The target is a Mor transcription activator family protein from Halomonas.

Target sequence: MEQSLDEISIADAYLEGVITDDDLLAESGENFGALVVACGEMAARLVDAYGGTRLYVPCRLDPGGQLAQALGEQSAQTLIDLCEREDVGVPRLMSLRRTIRNQKIVALRETGAAPAKLALHFNLTERQIHSIVRQHRIQAKA

Starting nanobody, numbered sequentially along its chain: QVQLVESGGGLVQAGGSLRLSCAASGSTSGIILMGWYRQAPGKQRELVAAILIGYSSLYADSVKGRFTLSRDNAKNTVYLQMNSLKPEDTAVYYCNVYQKGAYWGQGTQVTVSS

The two are predicted to dock like this:
């Protein structure tokens, strides 16, 4: 029921300033958190490409390889420089994805988009749309 | 603060095309969506299309397949390419950006004659 969360891009949100290093760190373990501290952009790209998996980091970048295509050449080289020949557990950041999705839903409701349209677009029910908006309103008052 | 400058509206015959643009300036970090709404006389404002940062774009059913929303990130400009225009598309079109709250353009008139 939360398949739309996998479609949220952490890297896009990071690059656009919607989320920060602190947001990434809040849901990261110690090992992945060190990558966030070193380079938040690379870490966000890792989440999009490898979230929920364990990634073996090679000792050299293959410019045409999967890692370079997934992260971009610069981020892939940064990862290698930090973690060559290590396994890296990459979190999914599901709580953060939910927060980002819900921000979009609230924004669209405030500008007049119909709940039924949002339910279809985000793969939710109208009841869930109403609940998300209500929870945001409660939190804004707190 | 975000400032929005719209352009590209006008009069066009049915079946024709127009391209609307909206340039955003100011403090543009943290924008979560950019899009277009429209309001015809006597009707409520309705969503036409929105770019949802980090997620798939949203289109009104009535414009899907005919309108295309795109973004030039380098210029912080969003475009609405409107093809196969119908008289029913006649409205004032408003650019919208959402950050911590909604920002709206002044609106640009699109008139489609039969």
């Amino acid at each position: 029921m939360e398949q739309s969360l996998d479609e949220i891009s952490i890297a896009d949100a990071y690059l656009e300033g919607v989320i920060t290093d602190d947001d990434l760190l809040a849901e990261s373990g110690e090992n992945f958190g060190a990558l966030v501290v070193a380079c938040g952009e690379m870490a966000a790209r890792l989440v999009d490409a490898y979230g929920g998996t364990r990634l073996y980091v090679p000792c050299r970048l293959d410019p045409g390889g999967q890692l370079a295509q997934a992260l971009g050449e610069q981020s892939a080289q940064t990862l290698i420089d930090l973690c060559e020949r290590e396994d890296v557990g990459v979190p999914r950041l599901m709580s953060l994805r939910r927060t980002i999705r819900n921000q979009k839903i609230v924004a669209l409701r405030e500008t007049g988009a119909a709940p039924a349209k949002l339910a279809l677009h985000f793969n939710l029910t109208e009841r869930q749309i109403h609940s998300i908006v209500r929870q945001h309103r409660i939190q804004a008052k707190a | 603060q975000v400032q929005l400058v719209e352009s590209g509206g006008g009069l066009v015959q049915a079946g024709g095309s127009l391209r609307l643009s909206c340039a955003a300036s100011g403090s543009t970090s943290g924008i979560i969506l950019m899009g277009w709404y429209r309001q015809a006389p006597g009707k409520q404002r309705e969503l036409v299309a929105a770019i949802l940062i980090g997620y798939s774009s949203l289109y009104a059913d009535s414009v899907k397949g005919r309108f295309t929303l795109s973004r030039d990130n380098a210029k912080n400009t969003v475009y609405l390419q409107m093809n196969s225009l119908k008289p029913e598309d006649t409205a004032v079109y408003y650019c919208n950006v959402y950050q911590k709250g909604a920002y709206w353009g002044q609106g640009t008139q699109v008139t489609v004659s039969s």

All structures here, and all verdicts on whether a substitution helps, harms or preserves binding, are computed rather than measured.

What happens with glutamine in place of Ala102, a binder CDR3 residue that only grazes the target's Thr111? The substitution is computed to be strongly unfavorable. Gln102 rests against Thr111 and hydrogen-bonds to the backbone of target Glu110, but the binder's CDR2 loses contacts with target Glu7, Ser9 and His121. The local gain may come at the expense of the fit elsewhere. The starting design remains the template, the best design so far, on which each candidate is built.

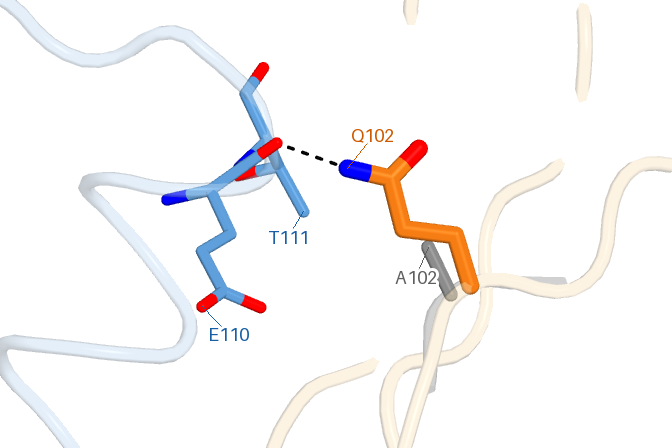
Glutamine (orange) in place of the binder's Ala102 (gray), with target Glu110 and Thr111 in blue. Throughout, dashed lines are the polar contacts of just the one model drawn; the discussion ignores those that don't recur across predictions.

How does glycine fare in place of both Tyr55 and Ala102? The binder's Tyr55, in CDR2, hydrogen-bonds to target Glu7 and also touches Ile8, Lys104, His121 and Phe122, while Ala102 skims Thr111. The pair is predicted to strengthen binding and becomes the template. Neither glycine holds a steady contact, and CDR2 gives up some other interactions, but binder Ile53 now meets target Val18 and Lys104, and binder Tyr37 reaches target Gly112. Removing bulk may let these residues settle closer, though neither substitution can be credited alone.

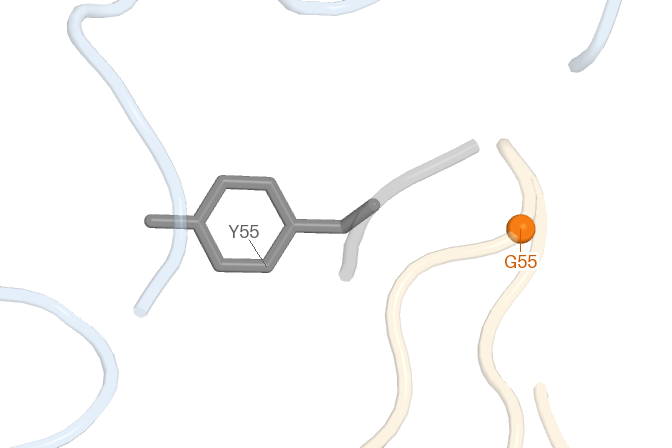
Glycine in place of Tyr55, with the old binder laid onto the new pose and no target residue near enough to draw.

What about leucine in place of Ser57, a CDR2 residue in faint contact with target His121? This is a predicted loss, so the template keeps serine. Leucine makes the same marginal contact, which leaves the result unexplained.

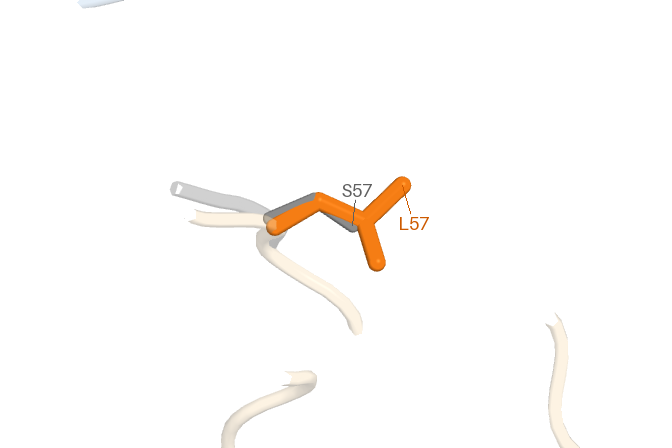
Leucine in place of Ser57, with no target residue close enough to show.

What if CDR1 takes proline in place of Gly30 and valine in place of Leu33? Gly30 shares a backbone hydrogen bond with target Glu16, and Leu33 lies against target Ala107 and Leu108. This candidate is expected to be a much weaker binder. Pro30 touches target Gly17 and Val18 but lacks the hydrogen bond, while Val33 keeps only Leu108. Proline has no backbone NH to donate and restricts loop shape, a plausible cause that this pair cannot isolate.

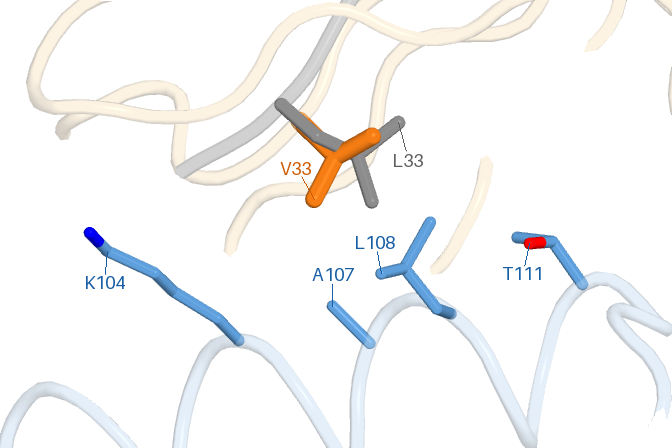
Valine in place of Leu33, near target Lys104, Ala107, Leu108 and Thr111.

How does the binder respond to isoleucine in place of Leu52 and phenylalanine in place of Tyr98? Leu52, in CDR2, sits against target Lys104 and Leu108. Tyr98, in CDR3, covers target Ala107, Glu110 and Thr111 and hydrogen-bonds to Glu110. The predicted loss is large, and no reliable bound arrangement emerges. Phenylalanine lacks the hydroxyl for that bond, and isoleucine branches closer to the backbone than leucine, so either could be responsible.

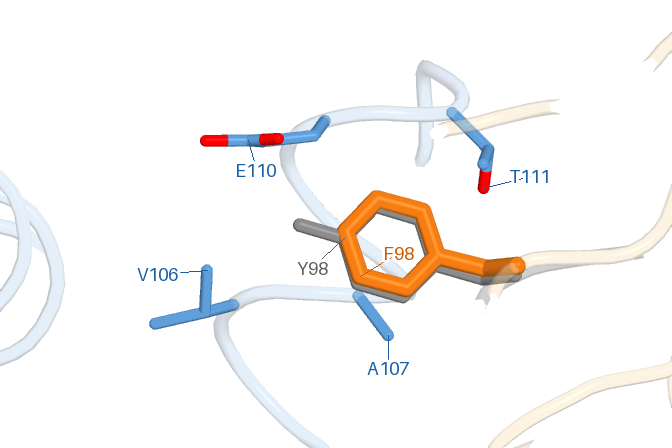
Phenylalanine in place of Tyr98, beside target Val106, Ala107, Glu110 and Thr111.

What comes of tryptophan in place of Ile53 and serine in place of Leu58, both in CDR2? Ile53 nestles among target Ala13, Glu16, Val18 and Lys104, its backbone hydrogen-bonded to that lysine, and Leu58 touches target Leu108 and His121. By the model, this candidate is far less likely to bind. Its position on the target is uncertain, but tryptophan may be too large for its site, and serine would give up a nonpolar contact surface.

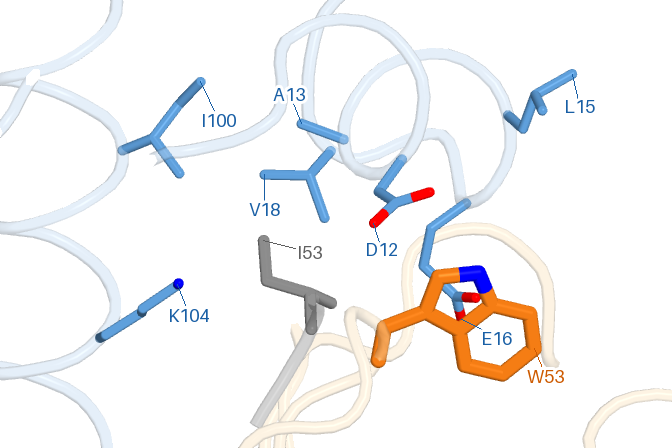
Tryptophan in place of Ile53, laid onto the template's pose among target residues including Ala13, Glu16, Val18 and Lys104.

What does valine do in place of Tyr59, a CDR2 residue whose backbone hydrogen-bonds to target Lys117? The substitution is computed to be about neutral, and the template retains tyrosine. Valine makes the same bond, probably because a backbone interaction depends little on the side chain.

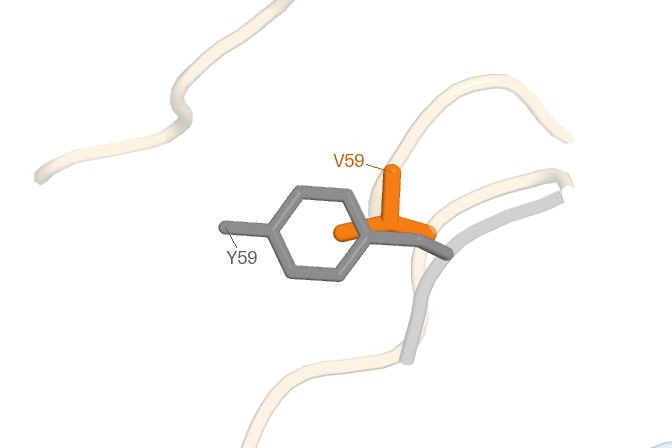
Valine in place of Tyr59, with no target residue within drawing range.

How about serine in place of Gly30 along with phenylalanine in place of Tyr98? In the template, Gly30 bonds to the backbone of target Glu16, while Tyr98 bonds to target Glu110 and leans on Ala107 and Thr111. The pair is predicted to weaken binding sharply, and it yields no dependable complex. Both candidates carrying Phe98 have now fared poorly, which casts suspicion on the missing hydroxyl, although each has a second substitution. Serine might also disturb a loop shape that glycine permits.

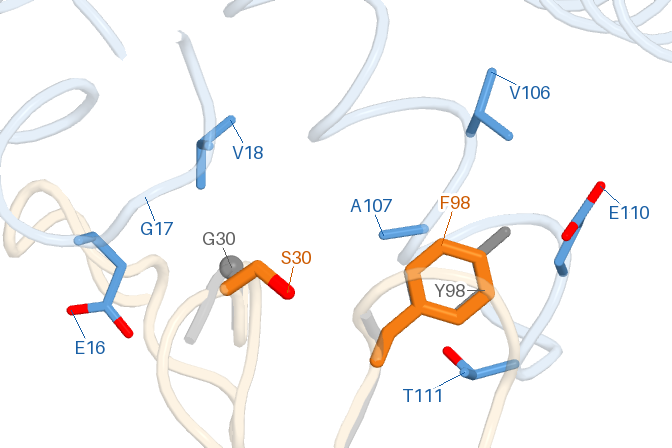
Phenylalanine in place of Tyr98 and serine in place of Gly30, laid onto the template's pose near target residues including Glu16, Val18, Ala107 and Glu110.

What follows from lysine in place of Leu33 and phenylalanine in place of Leu58? Both binder leucines touch target Leu108, with Leu33 also reaching Ala107 and Leu58 reaching His121. The combination is computed to be highly unfavorable. The binder cannot be placed with confidence, so the cause is conjecture: lysine would bring a charge to a nonpolar patch, and the rigid aromatic ring might crowd its neighbors.

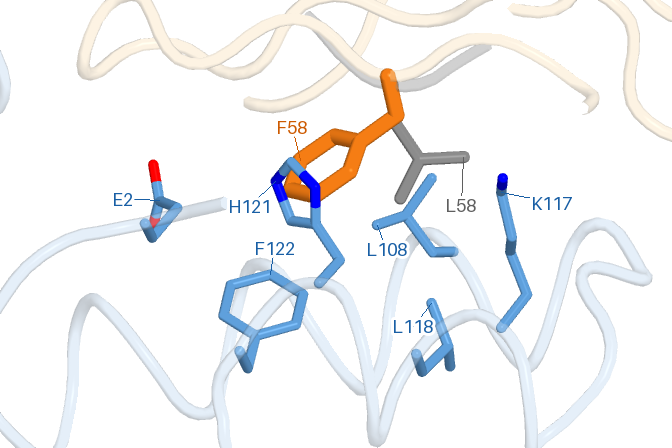
Phenylalanine in place of Leu58, overlaid on the template's pose with target residues including Leu108, Lys117 and His121.

What is the effect of serine in place of Leu52 and threonine in place of Tyr59? The binder's leucine contacts target Lys104 and Leu108, and its tyrosine makes the backbone bond to target Lys117. The result is a large predicted loss. Thr59 preserves that bond, but Ser52 no longer reaches Leu108, and binder Tyr37 parts from target Gly112. Since position 59 tolerates valine, lost hydrophobic packing at position 52 is the likelier cause.

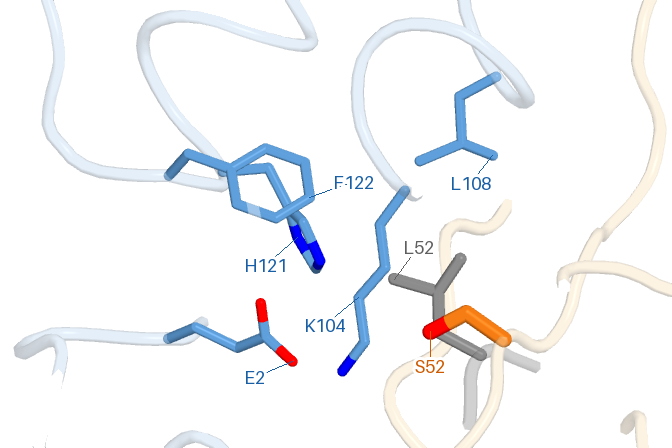
Serine in place of Leu52, with target Glu2, Lys104, Leu108, His121 and Phe122.

Where do serine in place of Thr28 and tyrosine in place of Ile53 lead? Thr28, in CDR1, just brushes target Glu16, while Ile53 fills the space between target Ala13, Glu16, Val18 and Lys104. A much weaker binder is expected. Ser28 stays peripheral. Tyr53 adds contacts with target Asp12 and Ile100 but loses the backbone bond to Lys104, and binder Ser56 loses a hydrogen bond to target Glu2. The ring may push CDR2 out of position even as it touches more of the target.

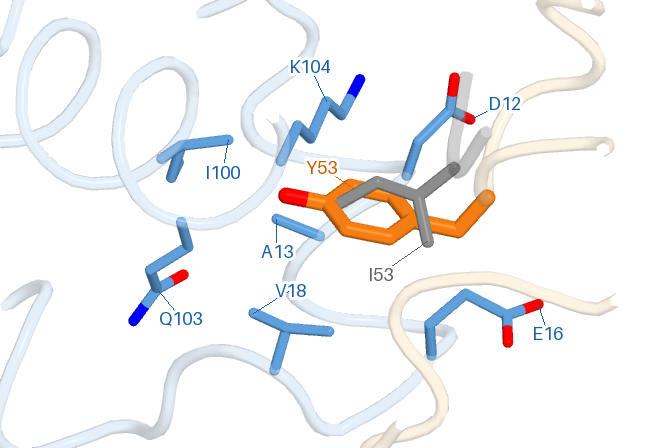
Tyrosine in place of Ile53, among target residues including Asp12, Glu16, Val18, Ile100 and Lys104.

And what of valine in place of Ile53, at that same site between target Ala13, Glu16, Val18 and Lys104? This is a predicted gain, and the candidate becomes the template. Valine keeps all those contacts, including the backbone bond to Lys104. The backbone of binder Gly54 now hydrogen-bonds to target Ser9 and Asp12, and binder Ile31 settles against Glu16. A side chain one carbon smaller seems to seat the loop better, consistent with the poor showing of both candidates with aromatic rings here.

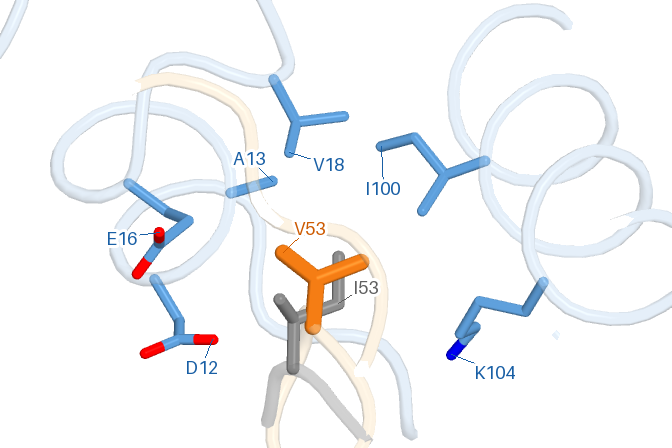
Valine in place of Ile53, surrounded by target Asp12, Ala13, Glu16, Val18, Ile100 and Lys104.

What if CDR2 carries serine in place of Gly54 and isoleucine in place of Leu58? Gly54 makes the backbone bonds to target Ser9 and Asp12, and Leu58 now lies against target Leu108, Lys117 and His121. Together they are predicted to weaken binding greatly. Ile58 keeps the same partners, while Ser54 bonds to the Ser9 backbone but not to Asp12. In CDR1, Ile31 loses its hold on target Glu16, although Ile32 gains target Val18. Either substitution could be shifting how the loops sit.

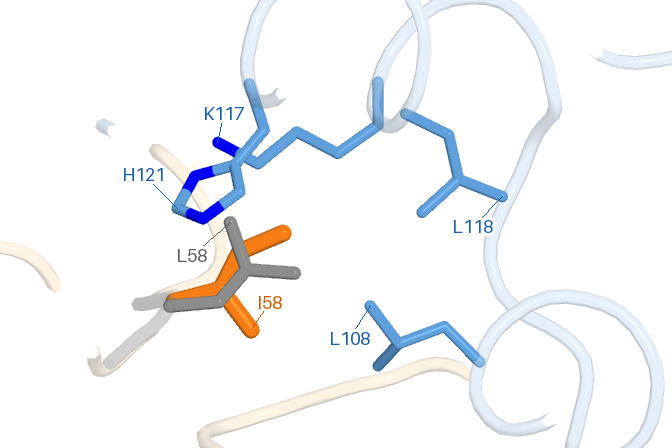
Isoleucine in place of Leu58, next to target Leu108, Lys117, Leu118 and His121.

How does alanine in place of Leu33 combine with leucine in place of Ser57? The binder's Leu33 rests on target Ala107 and Leu108, and its Ser57 lightly contacts target Met1 and His121. The pair is computed to be favorable and is carried into the template. Ala33 hardly reaches Leu108, and Leu57 only skims His121. Binder Ile32 gains target Val18, while binder Ile31 and Val53 lose target Glu16 and Ala13, respectively. Leu57 alone is a predicted loss on an earlier template, which hints that alanine is the helpful part, but the background differs and the contacts offer no clear explanation.

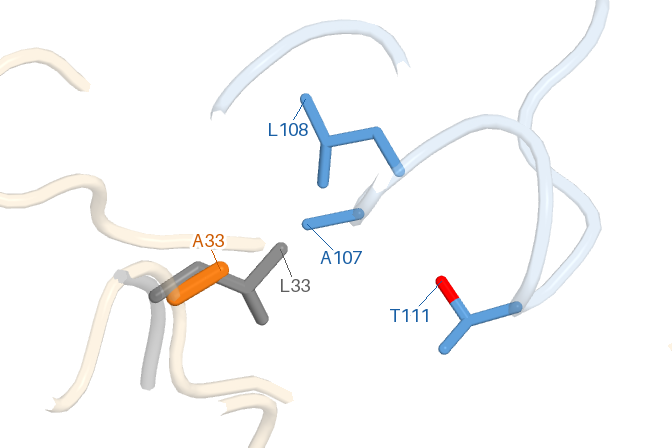
Alanine in place of Leu33, facing target Ala107, Leu108 and Thr111.

What happens with glutamate in place of Ile32, a CDR1 residue lying against target Val18, Gln103, Lys104 and Ala107? The model makes this candidate far less likely to bind and finds no trustworthy placement for it. Despite the nearby lysine, the site probably needs a nonpolar side chain, since burying a carboxylate means stripping away its water.

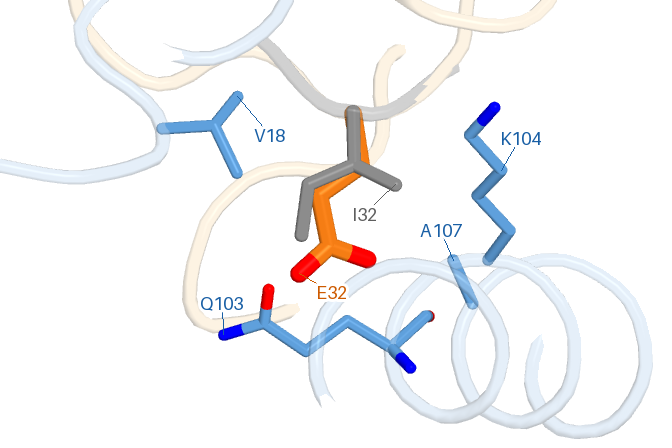
Glutamate in place of Ile32, laid onto the template's pose with target Val18, Gln103, Lys104 and Ala107.

The best design overall has alanine in place of Leu33, valine in place of Ile53, leucine in place of Ser57, and glycine in place of both Tyr55 and Ala102. It is expected to be a much stronger binder than the starting nanobody, and its interface is modelled with confidence.

Final sequence: QVQLVESGGGLVQAGGSLRLSCAASGSTSGIIAMGWYRQAPGKQRELVAAILVGGSLLYADSVKGRFTLSRDNAKNTVYLQMNSLKPEDTAVYYCNVYQKGGYWGQGTQVTVSS

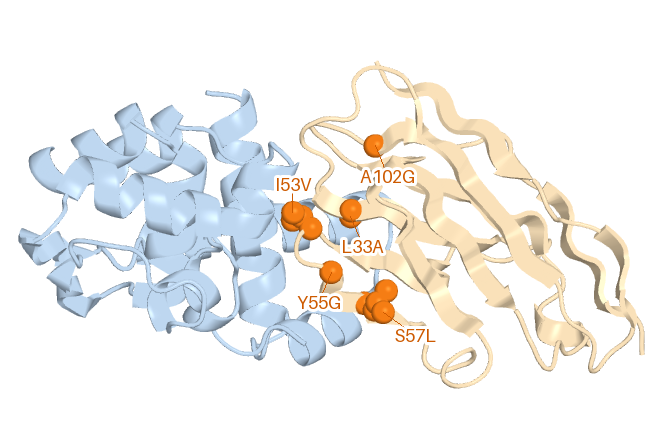
The final complex, with the target in pale blue, the binder in pale orange and the side chains that differ from the start as orange spheres.

For this target, the predictions favor moderately sized nonpolar side chains at the center of the interface. The binder's Ile32 and Val53 meet target Val18 and Lys104, while its Leu52 and Leu58 flank target Leu108. The evidence is most direct at positions 32 and 53, where single substitutions favor isoleucine over glutamate and valine over isoleucine, respectively.

Polar contacts surround this center. The backbones of binder Gly30, Val53 and Tyr59 bond to target Glu16, Lys104 and Lys117, respectively, and binder Tyr98 bonds to target Glu110. Glycine at 30 and tyrosine at 98 look worth keeping, while position 59 also accepts valine. Untested framework residues take part too: binder Tyr37 and Trp104 meet target Thr111, and binder Asp61 and Arg71 form salt bridges with target Lys117 and Glu16.

The favored designs have small residues at binder positions 33, 55 and 102, though each arrives as part of a pair. The predictions argue against glutamate at 32 and glutamine at 102 and, less directly, against aromatic rings at 53, lysine at 33, and replacing Leu52, Gly54 or Leu58. Overall, they favor a compact fit over larger side chains that simply touch more of the target.